# Mutations in a minibinder against a DUF3455 protein

The target was a DUF3455 domain-containing protein from Methylococcaceae, possibly represented here by a single domain. Its binding site consisted mainly of β-strands, with adjoining loops and a short helical stretch.

Target sequence: MLRMLLLGTLLLAGTAFAECQGPAAIKPPVGHEAFGAAHAQGEQIYQCTFSQGQYAWQYLAPEAVLRNNQGQVIGKHFAGPTWEAADGSKVTGKVLEKLDVSPDTSVPWLLLEAVGHEGKGLLAQTRFITRIKTVGGLPPVSGCNSNHLGSEKRVAYTADYVFFKAR

Starting minibinder, 73 residues: QEFDYKELSKFFTPKQLEEIKKEFKKLKKKGLSDPQAEFNVWFKAAKKYLGNFPKEFEKLYSKLQKSIDFTQQ

Modelled complex:
């Protein structure tokens, strides 16, 4: 905090600035309220691909366990992107906005819109999802070459997902 | 939108396309409508059956790749 001196003084304003812009930039539309949150622990999955003479780790999918504040498993998160609650209800999202809070270390914070639902349980009411407090999950910095084409790498990440419904 | 697989499909035999279709259906049954998952199916099919990625296939594959939002989720 204080160490961001120019930004620390601006960051008292500038911490409010970063914090306000972060939440505001990915905040759901007015008329929505949070009804659930989960701590995700898992991986972002990448595939070694080759296109136009370049080897690169191409993002493929998430895979994570969702936990409550007590550490109990309450669901899972996987390709779609999909969140599934313990009651079997599912929501599928689509990215609307992203915010690179710590682009050198962590995947961006996100606002997602719910675009599909399955089942009648908890997640059926979901209209928006935010991903915040992300740690890690960025693509591997090396190891994608002709010897590794088609291989998959899993990169650890954590994040908080917040689920929103219409008020 | 439903992919137009027509041009990509020309690189595979009918038997290979049947196996690709089965894999795609498995992903769809699991609820994977993620463009990354669809991209993965074609990449894996090319690696498994084509090996060397023919130039014409690579051009079509690259167009598909460019149409996808690869934001980590």
């Amino acid at each position: 905090m204080l160490r961001m001196l120019l930004l620390g003084t601006l960051l008292l304003a500038g911490t409010a600035f970063a914090e306000c812009q972060g939440p505001a930039a990915i905040k759901p539309p007015v008329g929505h309220e949070a009804f659930g949150a989960a701590h995700a622990q898992g991986e972002q999955i990448y595939q070694c691909t080759f296109s136009q003479g370049q080897y690169a780790w191409q993002y493929l999918a998430p895979e994570a366990v969702l936990r409550n504040n007590q550490g109990q498993v309450i669901g899972k998160h996987f390709a779609g992107p999909t969140w599934e609650a313990a009651d079997g209800s599912k929501v599928t999202g689509k990215v609307l906005e992203k915010l690179d809070v710590s682009p050198d270390t962590s995947v961006p914070w996100l606002l997602l819109e719910a675009v599909g639902h399955e089942g009648k349980g908890l997640l059926a009411q979901t209209r928006f999802i935010t991903r915040i407090k992300t740690v890690g999950g960025l693509p591997p910095v090396s190891g994608c070459n002709s010897n590794h084409l088609g291989s998959e790498k899993r990169v650890a990440y954590t994040a908080d997902y917040v689920f929103f419904k219409a008020r | 939108q439903e992919f137009d697989y027509k041009e990509l499909s020309k690189f595979f035999t009918p038997k290979q396309l049947e196996e690709i279709k089965k894999e795609f259906k498995k992903l769809k049954k699991k609820g994977l409508s993620d463009p990354q998952a669809e991209f993965n199916v074609w990449f894996k099919a090319a690696k498994k059956y084509l090996g060397n990625f023919p130039k014409e296939f690579e051009k079509l594959y690259s167009k598909l790749q460019k149409s996808i939002d690869f934001t980590q989720q």

All structures and outcomes were computational predictions, not measurements. Each mutant was made from, and compared with, the best design so far.

## 1. N40G

N40, in the binder's third helix, lay against target L60. With N40G, the binder was predicted to grip the target less well. No reliable pose emerged, though losing the side chain plausibly removed support at L60. The mutation was discarded.

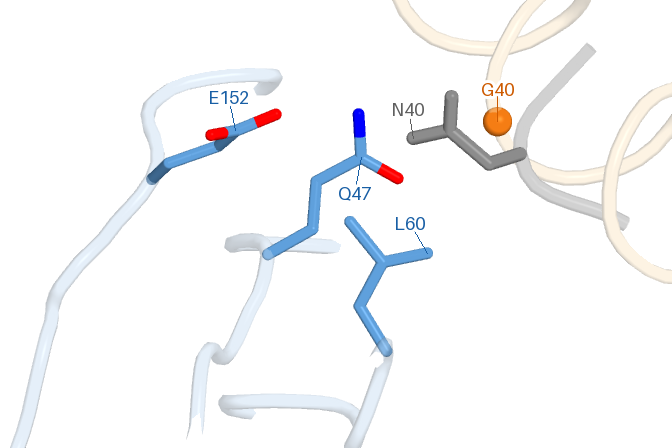
N40G near target Q47, L60 and E152, with the old side chain gray, the new one orange and target residues blue. Here and below, any dashes link polar atoms that lie close in one sampled model; only those that persist from model to model count as bonds in the text.

## 2. S62D

S62, in the binder's fourth helix, only grazed target S51. In this binder, S62D reduced predicted binding and was dropped. The mutant could not be placed with confidence; a larger, charged side chain may have suited this uncharged polar edge poorly.

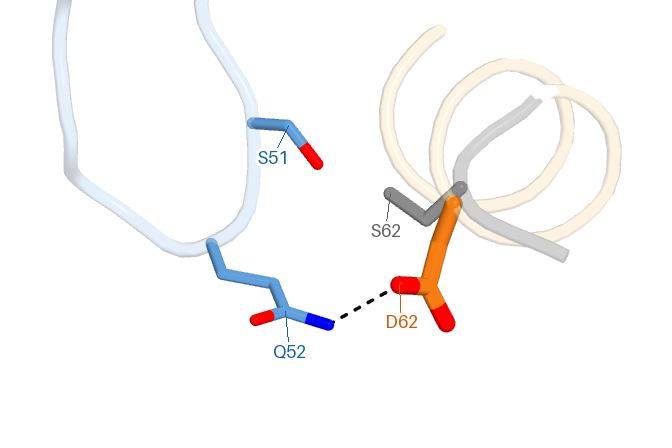
S62D near target S51 and Q52.

## 3. D34S/F39A/F43Q/Q72P

In the binder's third helix, D34 had no stable partner, F39 touched target T49, and F43 touched T49, L149 and G150. Binder Q72, in the C-terminal tail, contacted target Y46, Y59 and V107, with hydrogen bonds to Y46 and, through its backbone, R131. The predicted affinity of this mutant exceeded that of the starting design, and all four mutations were carried forward.

Binder S34 and A39 made no lasting contacts, while Q43 retained target T49 and hydrogen-bonded to the F50 backbone. Binder P72 lost the Y46 hydrogen bond but kept the other contacts and added target Q44. Binder K47 also bonded to the target S146 backbone. New hydrogen bonds and a stiffer tail may have helped, but this mutant could not apportion the credit.

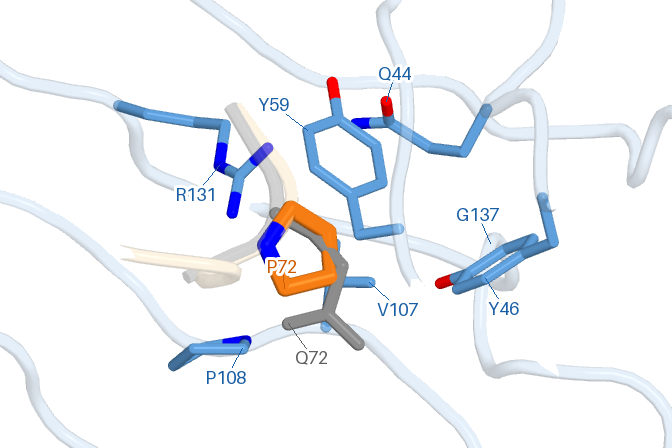
Q72P among target Q44, Y46, Y59, V107 and R131.

## 4. K30Y/L32V/Q36S/D69I

Binder K30, in the second helix, brushed target F78 and A79, and L32, in the following loop, rested on target L60 and A79. Binder Q36 and D69 lightly touched target L60 and V95, respectively. Grafting K30Y/L32V/Q36S/D69I onto the best design so far greatly loosened its predicted grip. The set was rejected, with no dependable pose to show which mutation was responsible.

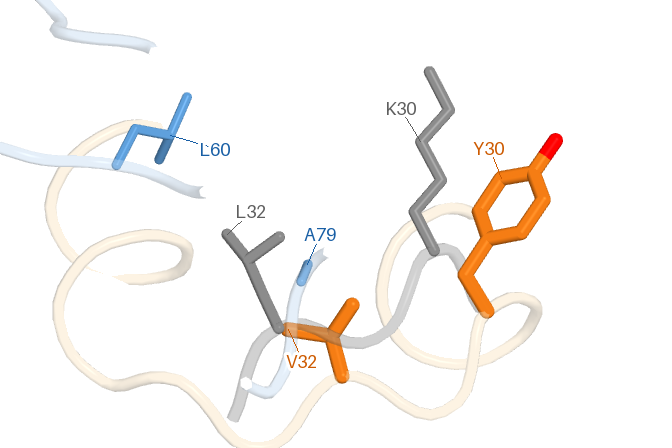
L32V and K30Y laid onto the earlier pose, with target L60 and A79.

## 5. N40G

In the new background, binder N40 touched target Q47 and L60 and hydrogen-bonded to Q47 through both side chain and backbone. The N40G change hurt predicted binding and was again discarded. Glycine hardly reached Q47. Binder F53 gained contact with target L149, but the salt bridge from binder K44 to target E152 disappeared, as did the contact of binder T71 with target V95. The asparagine therefore seemed to help seat the helix.

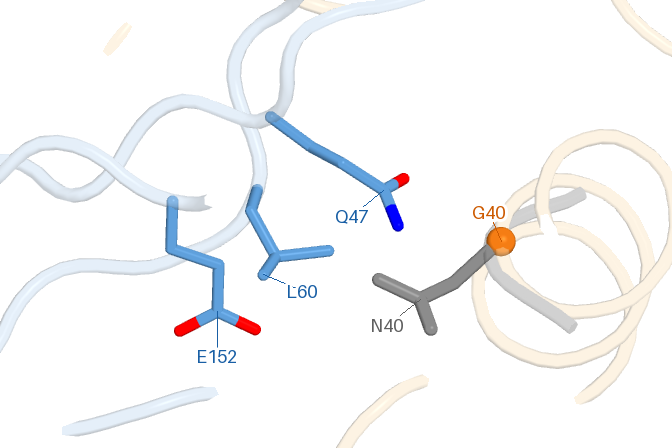
N40G beside target Q47, L60 and E152.

## 6. N40D

N40D replaced the same binder amide, which bonded to target Q47, with a carboxylate of similar size. Predicted binding fell far below that of the best design so far, and no credible pose was found. Aspartate's side chain is negative and cannot donate a hydrogen bond, so the site probably required amide chemistry as well as bulk. N40 was retained.

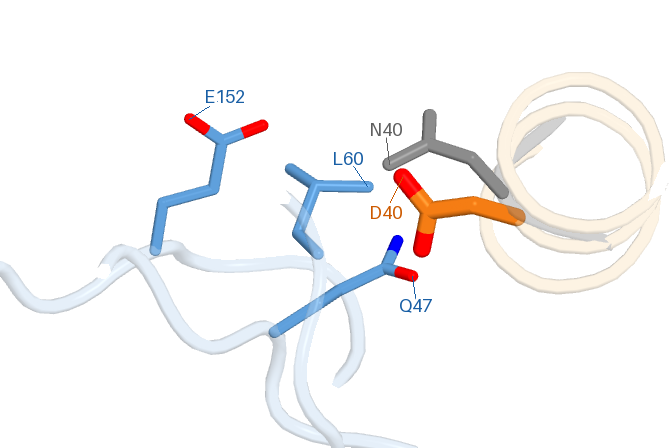
N40D laid onto the earlier pose, with target Q47, L60 and E152.

## 7. Q43F

Q43F restored the original phenylalanine where binder Q43 touched target T49 and bonded to the F50 backbone. With Q43F, the binder was expected to hold the target less firmly, so glutamine stayed. The ring reached target Q47, T49, L149 and G150 but could not make the hydrogen bond. Binder K47 gained a bond to the target L149 backbone, while binder L32 and N40 lost target A79 and L60, respectively. A polar anchor apparently mattered more here than broader packing.

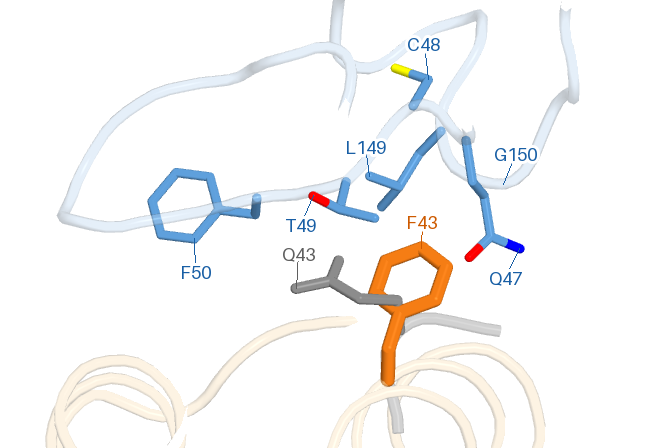
Q43F among target Q47, T49, F50, L149 and G150.

## 8. L32V

L32V shortened the binder loop residue resting on target L60 and A79. In this binder, it sharply reduced predicted binding and was rejected. No trustworthy pose remained, but the shorter, β-branched valine probably could not span this hydrophobic patch. This mutation alone could have accounted for the loss in mutant 4.

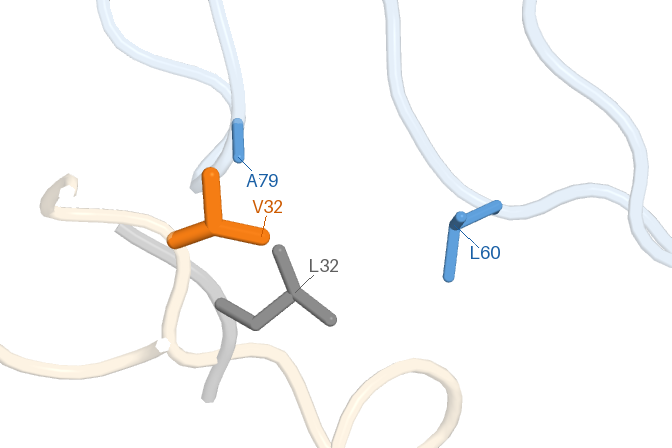
L32V laid onto the earlier pose, with target L60 and A79.

## 9. Q65H

Q65, in the binder's fourth helix, hydrogen-bonded to target S51. The computed affinity conferred by Q65H trailed that of the best design so far, and it was not kept. Histidine lay against target S51 and Q58 and bonded to Q58 instead, while binder F53 gained target L149. Losing the S51 bond may have outweighed these additions.

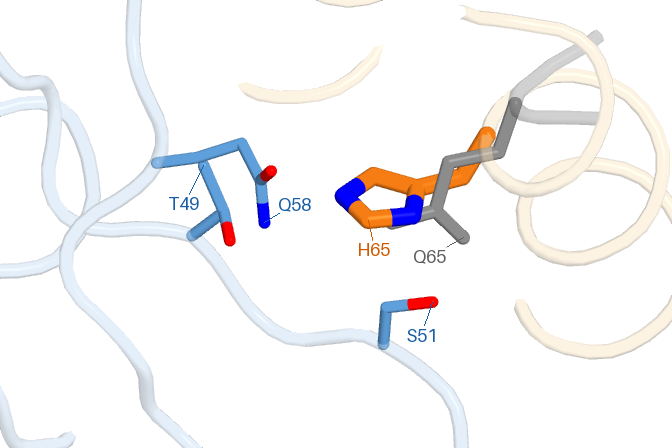
Q65H beside target T49, S51 and Q58.

## 10. K30W/F53I/F70Q/P72S

Binder K30 skimmed target F78 and A79, and binder F53, in a loop, lay on target F50. In the binder's tail, F70 covered target Q58 and Y59, and P72 sat among target Q44, Y46, Y59 and V107. Grafting on K30W/F53I/F70Q/P72S severely weakened the modelled grip, leaving no reliable pose, and the set was dropped. Two polar replacements in the tail were possible causes, but neither was isolated.

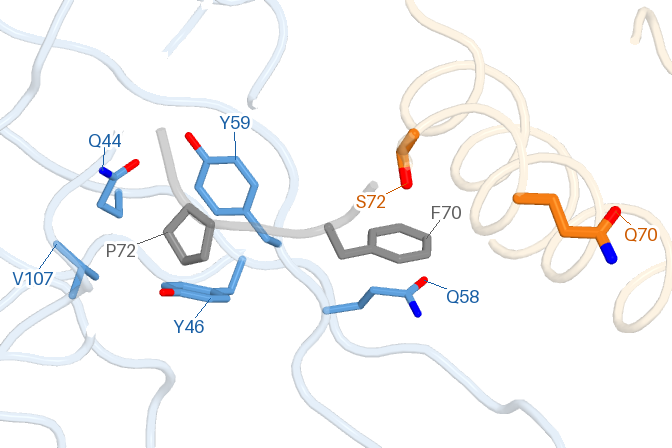
P72S and F70Q laid onto the earlier pose, with target Q44, Y46, Q58, Y59 and V107.

## 11. Q65M

Q65M exchanged the binder amide bonded to target S51 for a nonpolar side chain of similar length. The change hurt predicted binding and was discarded. Methionine only leaned on target Q58, and binder N40 lost its hydrogen bonds to target Q47. As with histidine, the S51 bond was missing, which suggested that it was worth preserving.

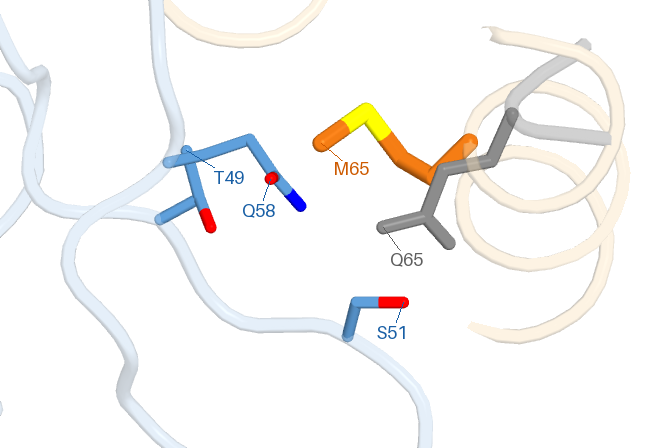
Q65M beside target T49, S51 and Q58.

## 12. T71E

T71, in the binder's tail, nestled against target V95, K98 and L110 and hydrogen-bonded to K98. With T71E on the binder, predicted binding dropped steeply, and threonine stayed. The pose was uncertain. Although glutamate might have paired with target K98, it was probably too long and charged for the hydrophobic surface of V95 and L110.

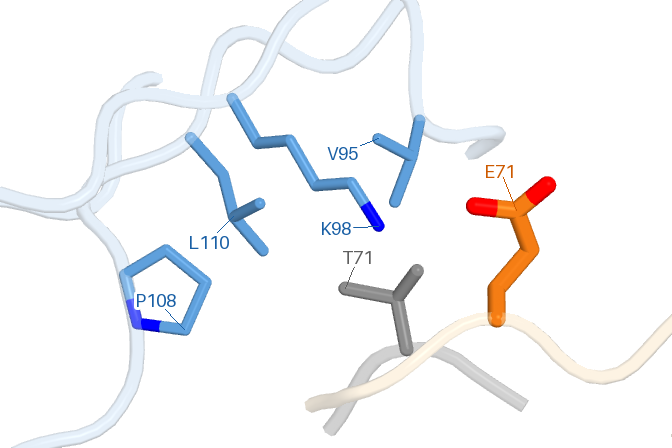
T71E near target V95, K98, P108 and L110.

## 13. P72Y

Binder P72 contacted target Q44, Y46, Y59 and V107, and its backbone bonded to R131. With P72Y, the binder was predicted to grip about equally well, and proline was retained. Tyrosine occupied a different pocket, formed by target Y59, P62, H77, P81, V95, L110 and L112, and bonded to H77 and Y161. Binder Q73 moved to target Q44, Y46 and Y59, while binder F70 and T71 lost some contacts. The rearranged tail seemed to trade one set of interactions for a comparable one.

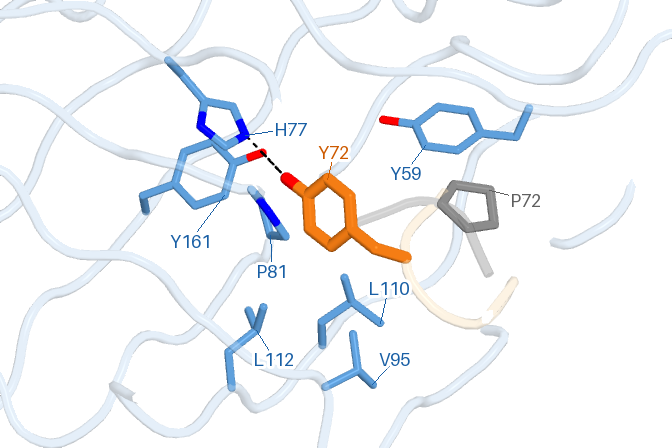
P72Y near target Y59, H77, P81 and Y161, with the old binder laid onto the new pose.

## 14. K30Y/G31I/L32F/Q73L

Binder K30 grazed target F78 and A79, G31 shared a backbone hydrogen bond with target G80, and L32 touched target L60 and A79. The binder's terminal Q73 lay on target P81 and V95, its backbone bonded to Y59, H77 and Y161. In this binder, K30Y/G31I/L32F/Q73L greatly reduced predicted binding and was rejected. Added bulk may have distorted the binder's loop, but without a dependable pose or single mutants the cause remained unresolved.

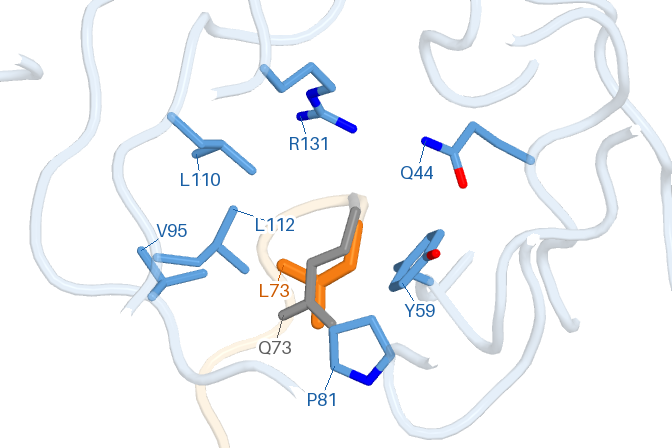
Q73L among target Y59, P81, V95 and L110.

## 15. G31M/F53V/F70S/P72Y

Binder G31 bonded to target G80, F53 touched target F50, F70 covered target Q58 and Y59, and P72 sat by target Y46 and V107. The predicted affinity of G31M/F53V/F70S/P72Y trailed that of the best design so far, so it was set aside. In a shifted pose, binder M31 met target F78 and Y72 met target Y59, P62 and P81, but binder V53 and S70 had no stable partners. New contacts from binder S34 and Q36 apparently failed to offset the losses, which extended to binder L32 and N40.

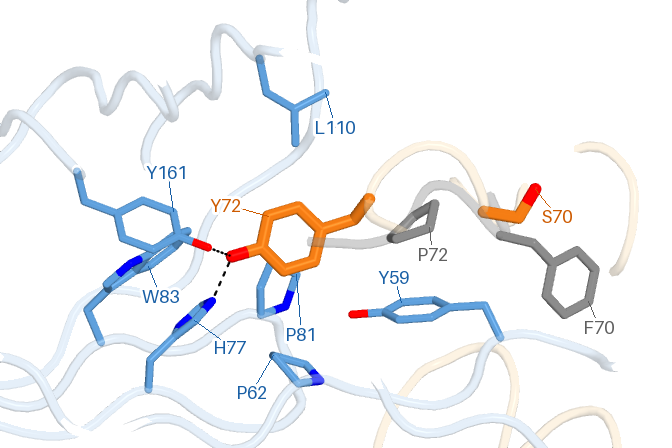
P72Y and F70S near target Y59, P62, H77 and P81.

## 16. F70L

F70L substituted an aliphatic side chain for the binder ring lying on target Q58 and Y59. Grafting it onto the best design so far drastically loosened the predicted grip, and it was dropped. No convincing pose was obtained. Hydrophobicity alone seemed insufficient, perhaps because a flat ring fitted these neighbors better.

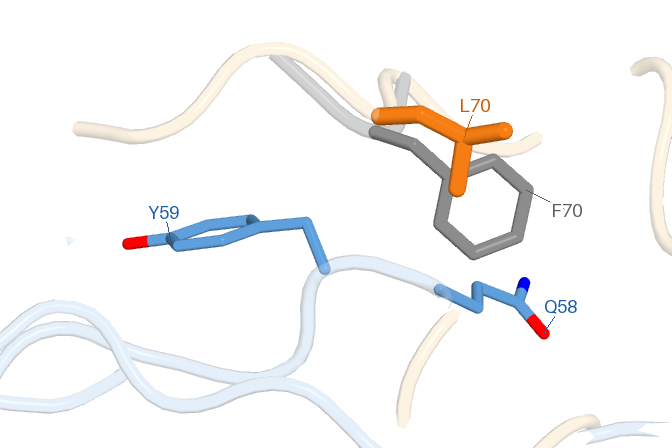
F70L laid onto the earlier pose, with target Q58 and Y59.

## 17. K30R

Binder K30, in the second helix, made only glancing contact with target F78 and A79. The K30R change helped predicted binding and was carried forward. Arginine formed a salt bridge with target E152. Its longer reach and broad guanidinium group probably allowed a pairing that lysine had not made.

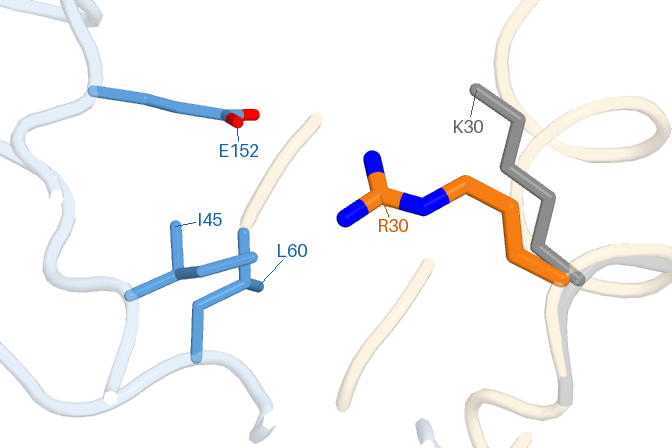
K30R near target I45, L60 and E152.

## 18. F53I

Binder F53, in the loop before the fourth helix, rested on target F50. With F53I on the binder, predicted binding rose above that of the best design so far, and the mutation was kept. Isoleucine retained the F50 contact, and binder Q65 gained a hydrogen bond to target Q58. A subtle reseating may have helped, although the contacts did not fully explain the gain.

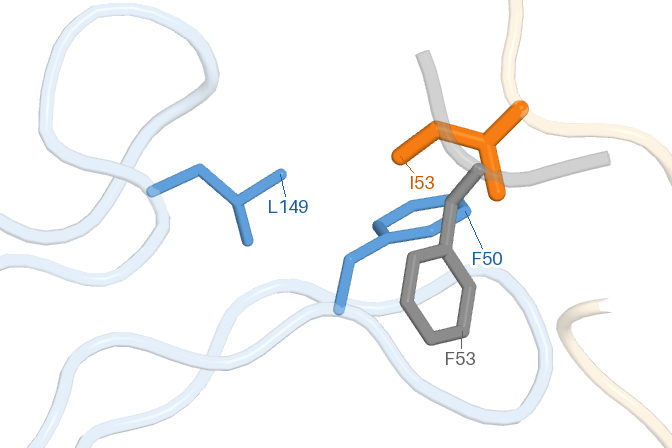
F53I beside target F50 and L149.

## 19. F70S

F70S placed a small polar residue where the binder's ring covered target Q58 and Y59. With this mutation, the binder was predicted to grip less well, and phenylalanine stayed. Serine scarcely reached either residue, which again suggested a need for the ring. Binder Q36 gained a bond to the target L60 backbone, while binder N40 lost contact with L60. The contacts did not explain why leucine had cost more, though the backgrounds differed.

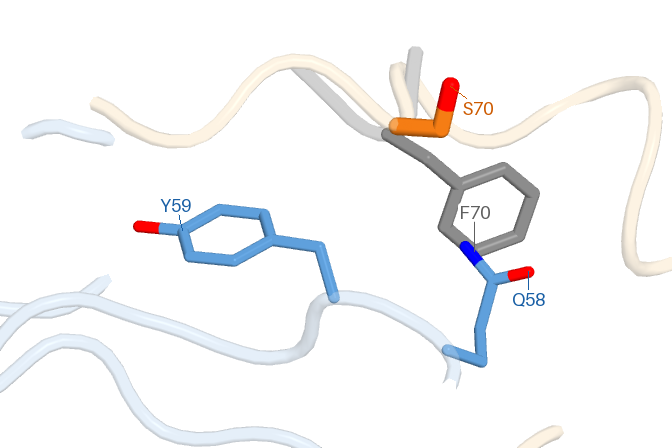
F70S beside target Q58 and Y59.

## The best design and what the target favored

The best design carried K30R/D34S/F39A/F43Q/F53I/Q72P. It had a confidently modelled interface and was predicted to bind far better than the starting design.

Final sequence: QEFDYKELSKFFTPKQLEEIKKEFKKLKKRGLSSPQAEANVWQKAAKKYLGNIPKEFEKLYSKLQKSIDFTPQ

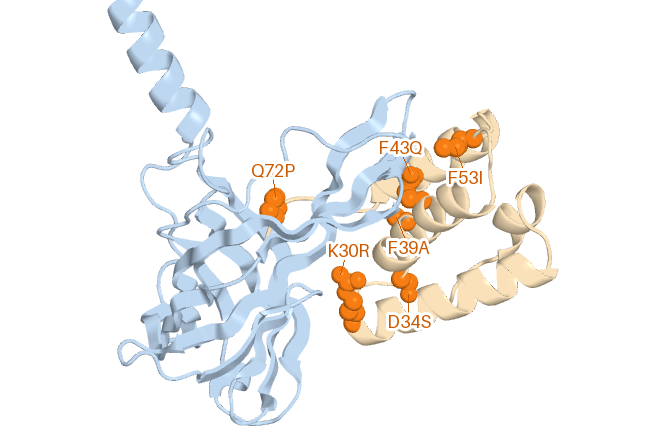
The final complex, with the target pale blue, the binder pale orange and side chains that differ from the start as orange spheres.

Along the target's strands, the predictions favored neutral amides on the binder: N40 against target Q47, Q43 against the target F50 backbone, and Q65 against target S51 and Q58. Target E152 was best met by positive charge, from binder R30 and K44, even though R30 also approached target R154.

Packing depended on shape. The predictions favored binder L32 on target L60 and A79, I53 on target F50, and aromatic F70 on target Q58 and Y59. The tail did best with small, polar T71 by target V95, K98 and L110, and accommodated proline or tyrosine at 72, with the backbone of binder Q73 anchoring the proline form.

The predictions argued against acidic residues at binder positions 40, 62 and 71, glycine at 40, valine at 32, leucine or serine at 70, and trading the hydrogen bonds of Q43 or Q65 for extra packing.